Mutating a nanobody against a bacterial HPt domain-containing protein

The nanobody covered a largely helical surface of its target, a bacterial HPt domain-containing protein, where leucines, an isoleucine and aromatic rings lay among acidic and other polar side chains. All structures and binding effects described here were computed, and none was measured.

Target sequence: MIMNLKDCYTKFGGDFDEVLGRLRREQTVQKFVYKFLDDKSFLLFEASMEDKNYEEALRAVHTLKGVCQNLSFTRLFKSSSLVTKALKENDWNKAVDMMPQLSKDYYETINAIEELNNSKEE

Starting nanobody sequence: QVQLVESGGGMVQPGGSLRLSCAASGFTESIYSMSWVRRAPGKGPEWVSTIRIKDGTTNYADSVKGRFTISRDNAKNTLYLQMNSLKPEDTALYYCAAFVRGEPGFHWGQGTQVTVSS

Here is the predicted structure of the unmutated complex.
């Protein structure tokens, strides 16, 4: 289904032209996009929120936000930014309320990258 | 829905070994990856290791590289963490987590305690 990096970006709501302009080469973009499959920041964010460890939760989601900004994962950047802001403002209930959307955006990003990765390996 | 149950924790002396298990049940064909995360007293959660289900690619935290080995028995839907050369710093509650297709977020087990002390 997903045949190339541009289609992958469209699927998860990213800005391929922006990241290509920043990184210059599609091979470089692809390398970092596949490296995102090894991301631990969302896993640590979920674990920290479960512990109500909001300092660690903020650190984790801020890391995720930064990676999304660098890779032009626009939709996930927006949802991670909202959670980051809520935690910075100590609005724990708002952060919890925003977690489903953040999780959905993260899932869609990982799924699209995995789909692309599988088509390349066949 | 995916369910995860950890086991294999216990008390061990420094330098010893333990093997943790995480039995997965439910719609396990939908799992992308499985991870170990640990929570030490007074510390936030620390990622330990991840295995990708399709190709078996593994990654480790620097603090455990060379000492811990993640693996999975696909037939039994069981994730393992072989922990060798254990140090007091490895003392923690160890959780497995699964990232599942069609379900946003991670599925978590309840944890198994590992205590490394003289």

Residues are numbered sequentially along each chain, not by an antibody scheme. At the start, the binder's CDR3 loop placed F99 against target Y106, Y107 and I110, and F106 against target F42, L43 and E46. CDR1, CDR2 and the framework also touched the target. Each mutant was made from the baseline, meaning the best design up to that point, and compared with it.

1. Y32N in CDR1, together with F99I in CDR3, scored far below the starting design. Binder N32 still met target E114 and added a hydrogen bond to target N111, but I99 reached only target Y107, giving up Y106 and I110. Binder W108 also lost its hydrogen bond to target E46. Reduced aromatic packing was a plausible cause, although the two mutations could not be judged separately. Neither was kept.

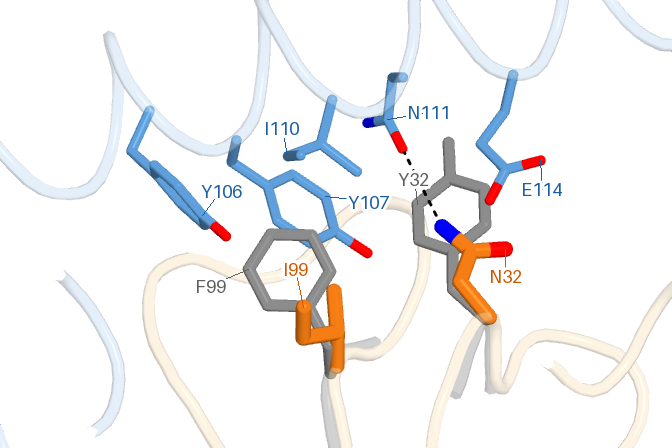
Y32N and F99I are shown with target Y106, Y107, I110, N111 and E114, with old side chains gray, new ones orange and target residues blue. Throughout, dashed lines are the polar contacts of just the one model drawn; a bond that most other predictions lack is treated as absent in the text.

2. F106H in CDR3 came out ahead in the prediction and became the baseline. Like the phenylalanine, the histidine lay against target F42, L43 and E46 and hydrogen-bonded to E46 through its backbone. Its side chain added a bond to that glutamate, while the one from binder W108 disappeared. A ring able to donate a hydrogen bond probably suited this partly oily, partly acidic site.

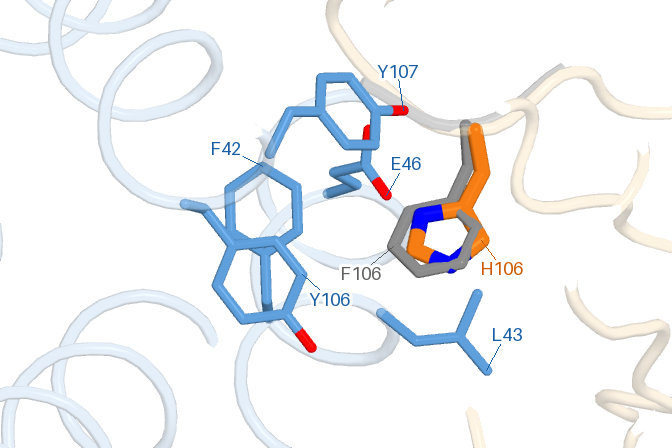
F106H is shown with target F42, L43, E46, Y106 and Y107.

3. The CDR3 pair F99Y and E103I was predicted to bind worse and was dropped. Binder Y99 held on to target Y107 and I110 but not Y106, while position 103 only grazed target Y107 with either side chain. Elsewhere, binder R101 gained a salt bridge to target E114 and binder P104 met target Y107, but CDR2 lost contacts with target N118 and D38. These scattered changes suggested a shifted fit, attributable to neither mutation alone.

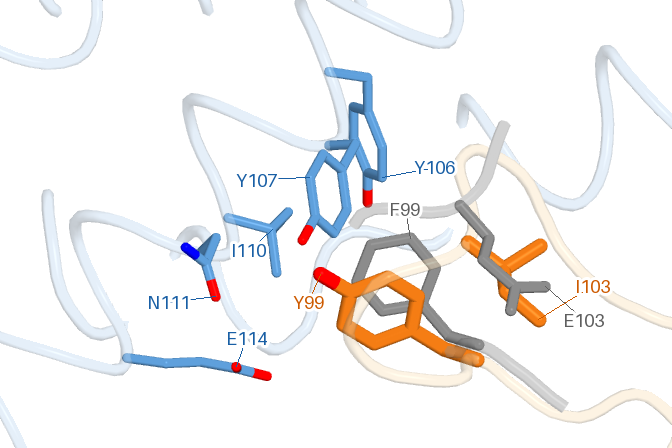
F99Y and E103I appear beside target Y106, Y107, I110, N111 and E114.

4. H106R scored far below the baseline. The binder's histidine had fitted against target F42, L43 and E46, whereas the mutant could not be placed reliably, leaving no new contacts to interpret. Arginine might seem a natural partner for a glutamate, but its long, flexible side chain may have been a poor substitute for a compact ring. Histidine stayed.

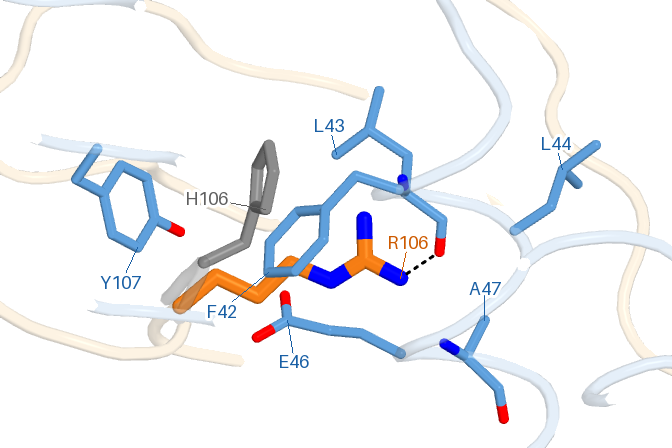
H106R is drawn with target F42, L43, L44, E46, A47 and Y107.

5. With Y32F in CDR1, the nanobody was predicted to bind better, and the mutation was carried forward. In this baseline the tyrosine rested on target I110 and E114. Phenylalanine preserved both contacts and also reached target L37. Removing the hydroxyl probably let the ring settle more comfortably beside the nonpolar leucine and isoleucine.

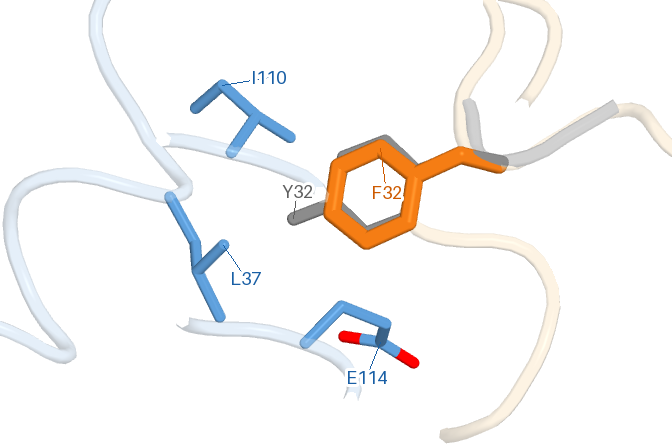
Y32F is shown with target L37, I110 and E114.

6. A97Y, at the base of CDR3, came out far behind in the prediction and was discarded. The alanine had only brushed target L43, and the tyrosine mutant had no dependable bound arrangement. A light contact need not mean spare room, and the large ring may have crowded the interface or the binder's own loop.

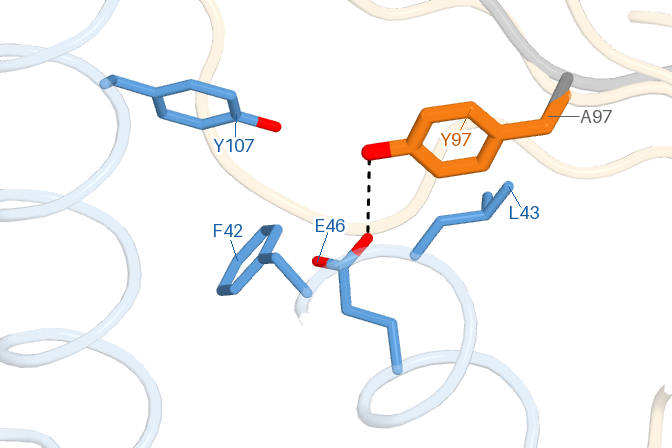
A97Y appears with target F42, L43, E46 and Y107.

7. Combining G102N and H106E in CDR3 gave a mutant that scored far below the baseline. Binder G102 had lightly touched target Y107, and H106 had hydrogen-bonded to target E46, but the new complex was too uncertain to read. Repulsion between the introduced glutamate and target E46 was a reasonable guess, though replacing the flexible glycine could also have hurt. Both mutations were left behind.

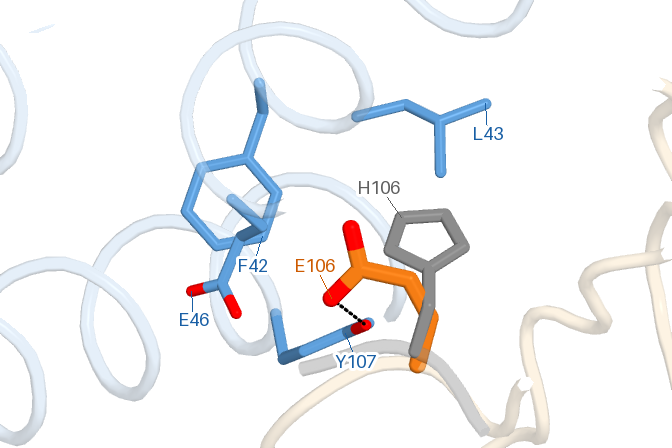
H106E is drawn beside target F42, L43, E46 and Y107.

8. F99W was predicted to bind worse, so phenylalanine remained. The tryptophan still lay against target Y106 and Y107, but it exchanged target I110 for F42, and binder H106 lost its own contact with F42. The larger ring appeared to intrude on a neighbor's share of the surface while leaving part of its own uncovered.

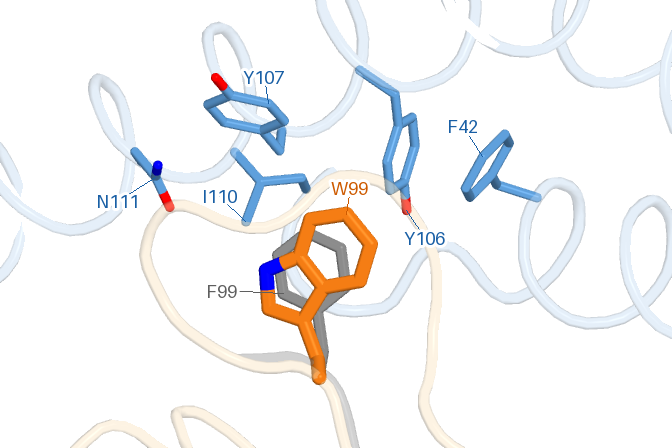
F99W is shown with target F42, Y106, Y107, I110 and N111.

9. S35M in CDR1 fell far behind in the prediction and was not retained. Serine had scarcely reached target L43, whereas methionine packed against it. That apparently favorable hydrophobic contact did not explain the result. One possibility was that the longer side chain strained the binder's own packing.

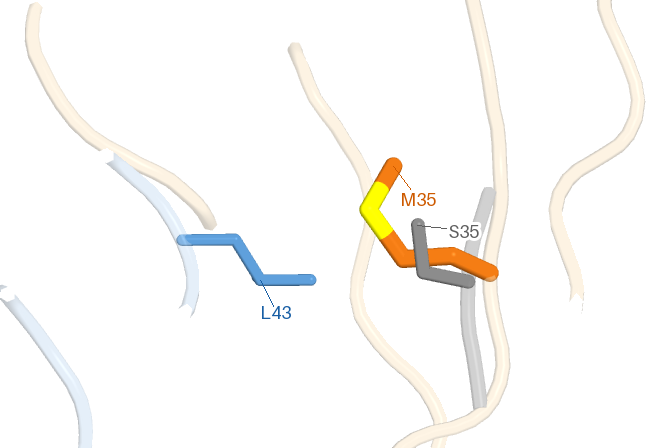
S35M is drawn next to target L43.

10. F99Y and H106W together scored above the baseline, and both were adopted. Binder Y99 kept the packing on target Y106, Y107 and I110 and added a hydrogen bond to the backbone of Y107. Binder W106 gave up histidine's side-chain bond to target E46 but retained the backbone bond and the contacts with F42, L43 and E46. In CDR2, K54 gained contacts with target N117 and E121. A broad indole and a hydrogen-bonded tyrosine may have complemented each other, but neither was tested alone, and F99Y had come out behind when paired with E103I.

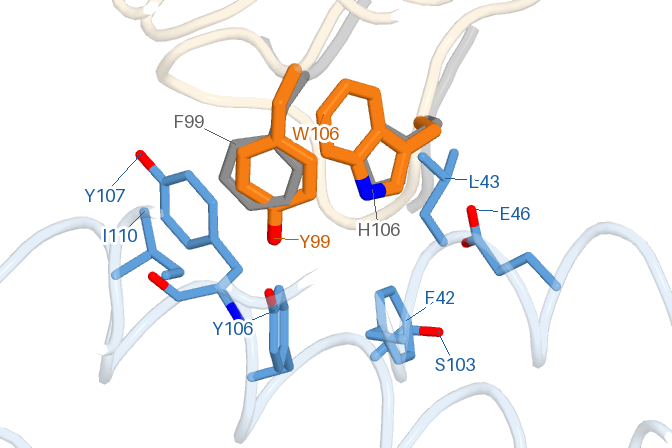
F99Y and H106W appear with target F42, L43, E46, S103, Y106, Y107 and I110.

11. G102K in CDR3 came out behind the new baseline in the prediction. The glycine's backbone had hydrogen-bonded to target Y107, which the lysine merely skimmed. Binder Y99 also lost its packing on that tyrosine, and binder K54 lost target N117, although binder R101 formed a salt bridge with target E114. Glycine, which was kept, probably allowed the loop to fit closely around target Y107.

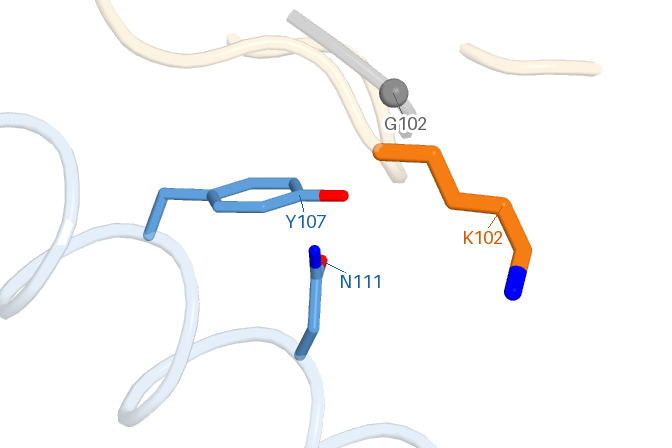
G102K is shown with target Y107 and N111.

12. The CDR3 mutant carrying R101Y and W106Y scored below the baseline and was set aside. Binder R101 had been in marginal contact with target Y107 and N111, while Y101 packed against target E114 and hydrogen-bonded to it. Tyrosine at binder position 106 kept the tryptophan's partners. Binder F32 gained target L37 and binder W108 bonded to target E46, but CDR2 lost packing on target L37, N117 and E121. Those losses may have outweighed the gains, with each mutation's share unresolved.

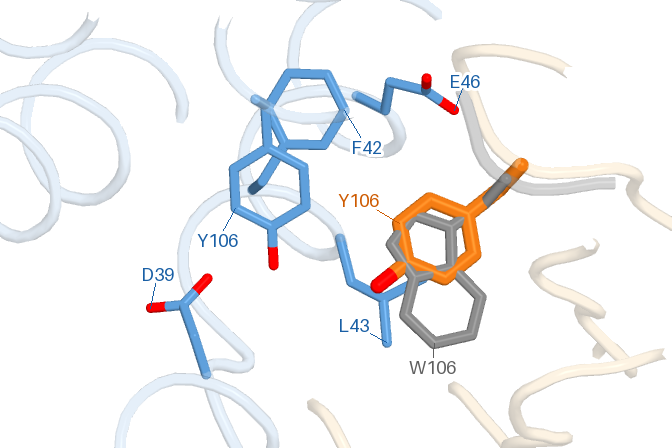
W106Y is drawn with target D39, F42, L43, E46 and Y106.

13. G102A with P104L, both in CDR3, was predicted to bind far worse. Alanine lost the backbone hydrogen bond to target Y107 and found no stable partner. Proline had rested on target S103 and Y107, while leucine only grazed the latter. New hydrogen bonds formed elsewhere, to target Y34 and N111, but packing on target Y106, N117 and N118 was lost. Glycine and proline both shape turns, so replacing them together may have distorted the loop. The baseline stood.

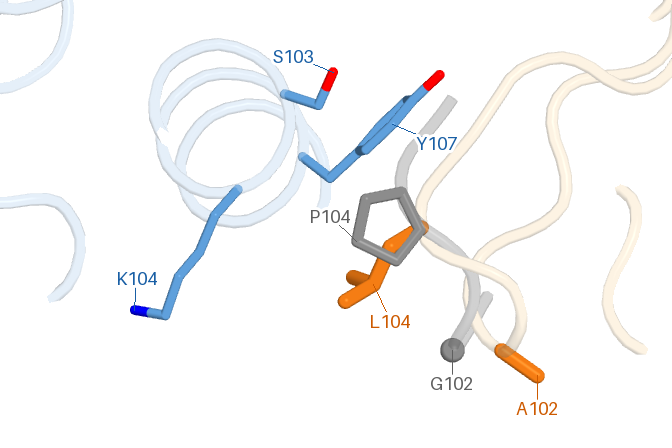
G102A and P104L appear beside target S103, K104 and Y107.

14. W106N scored far below the baseline and was rejected. Asparagine preserved the backbone bond to target E46 and added hydrogen bonds to target E46 and Y107. It still touched target L43 but no longer reached F42. Binder P104 and K54 also lost packing, and binder D55 came close to the like-charged target E121. Extra hydrogen bonds apparently could not replace the coverage of a ring.

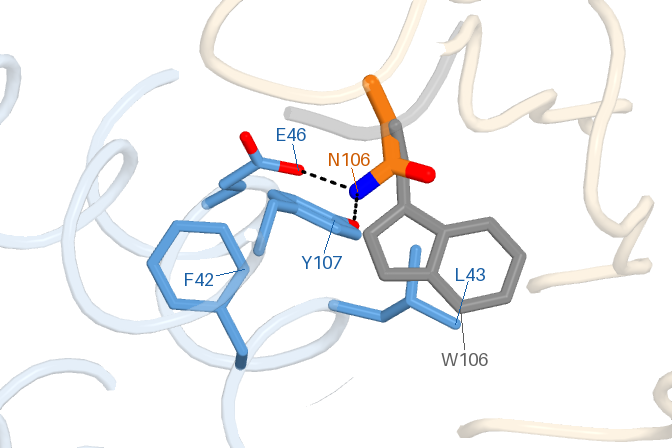
W106N is shown with target F42, L43, E46 and Y107.

15. A97R finished far behind in the prediction, and alanine was retained. Where the small methyl group had sat at the edge of target L43, arginine yielded no trustworthy model of the complex. Since tyrosine had fared similarly despite its different chemistry, size was the likeliest shared problem.

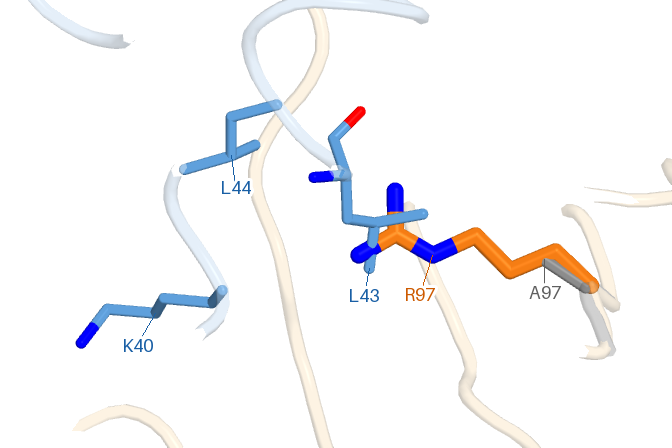
A97R, laid onto the earlier design's pose, is shown with target K40, L43 and L44.

16. V100L in CDR3 was predicted to bind worse and was not carried forward. Both valine and leucine made only glancing contact with target Y107. Binder F32 gained target L37 and binder R101 formed a salt bridge with target E114, while binder K54 lost target N117. These contacts offered no clear reason for the decline.

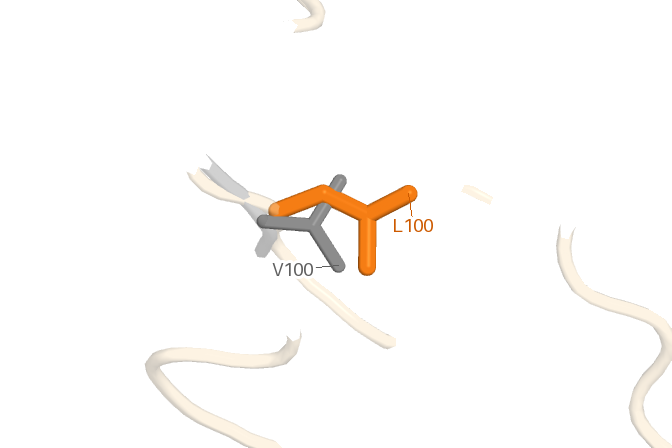
V100L is shown with no target residue near enough to be drawn.

The best design overall was mutant 10, which carried Y32F, F99Y and F106W relative to the start. It scored far above the starting nanobody, and its interface was predicted with confidence.

Final nanobody sequence: QVQLVESGGGMVQPGGSLRLSCAASGFTESIFSMSWVRRAPGKGPEWVSTIRIKDGTTNYADSVKGRFTISRDNAKNTLYLQMNSLKPEDTALYYCAAYVRGEPGWHWGQGTQVTVSS

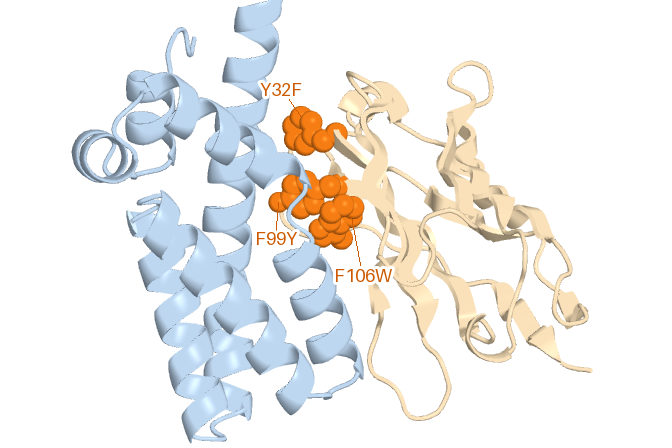
The final complex is shown with the target pale blue, the binder pale orange and the side chains that differ from the start as orange spheres.

Against this target, the predictions favored aromatic rings at binder positions 32, 99 and 106. At 32, beside target I110 and E114, phenylalanine was preferred to tyrosine. At 99, they favored a single ring spanning target Y106, Y107 and I110, either phenylalanine or, alongside binder W106, tyrosine. At 106, they favored a ring covering target F42, L43 and E46, with histidine ahead of phenylalanine and tryptophan ahead again when paired with binder Y99.

Unmutated residues supplied the rest of the modelled interface. Binder V37, P45, W47 and W108 covered the target helix around L43, L44 and A47. Binder R39, R52 and K54 formed salt bridges with target D51, D38 and E121, respectively, although alternatives at these positions were not tested.

The predictions also favored keeping binder S35 and A97 small and leaving the loop from V100 to P104 intact, including the flexible G102. They disfavored tryptophan at 99 and the side chains without a ring that were tried at 106. An added hydrogen bond or salt bridge was no assurance of better predicted binding, especially when existing packing was lost along the way.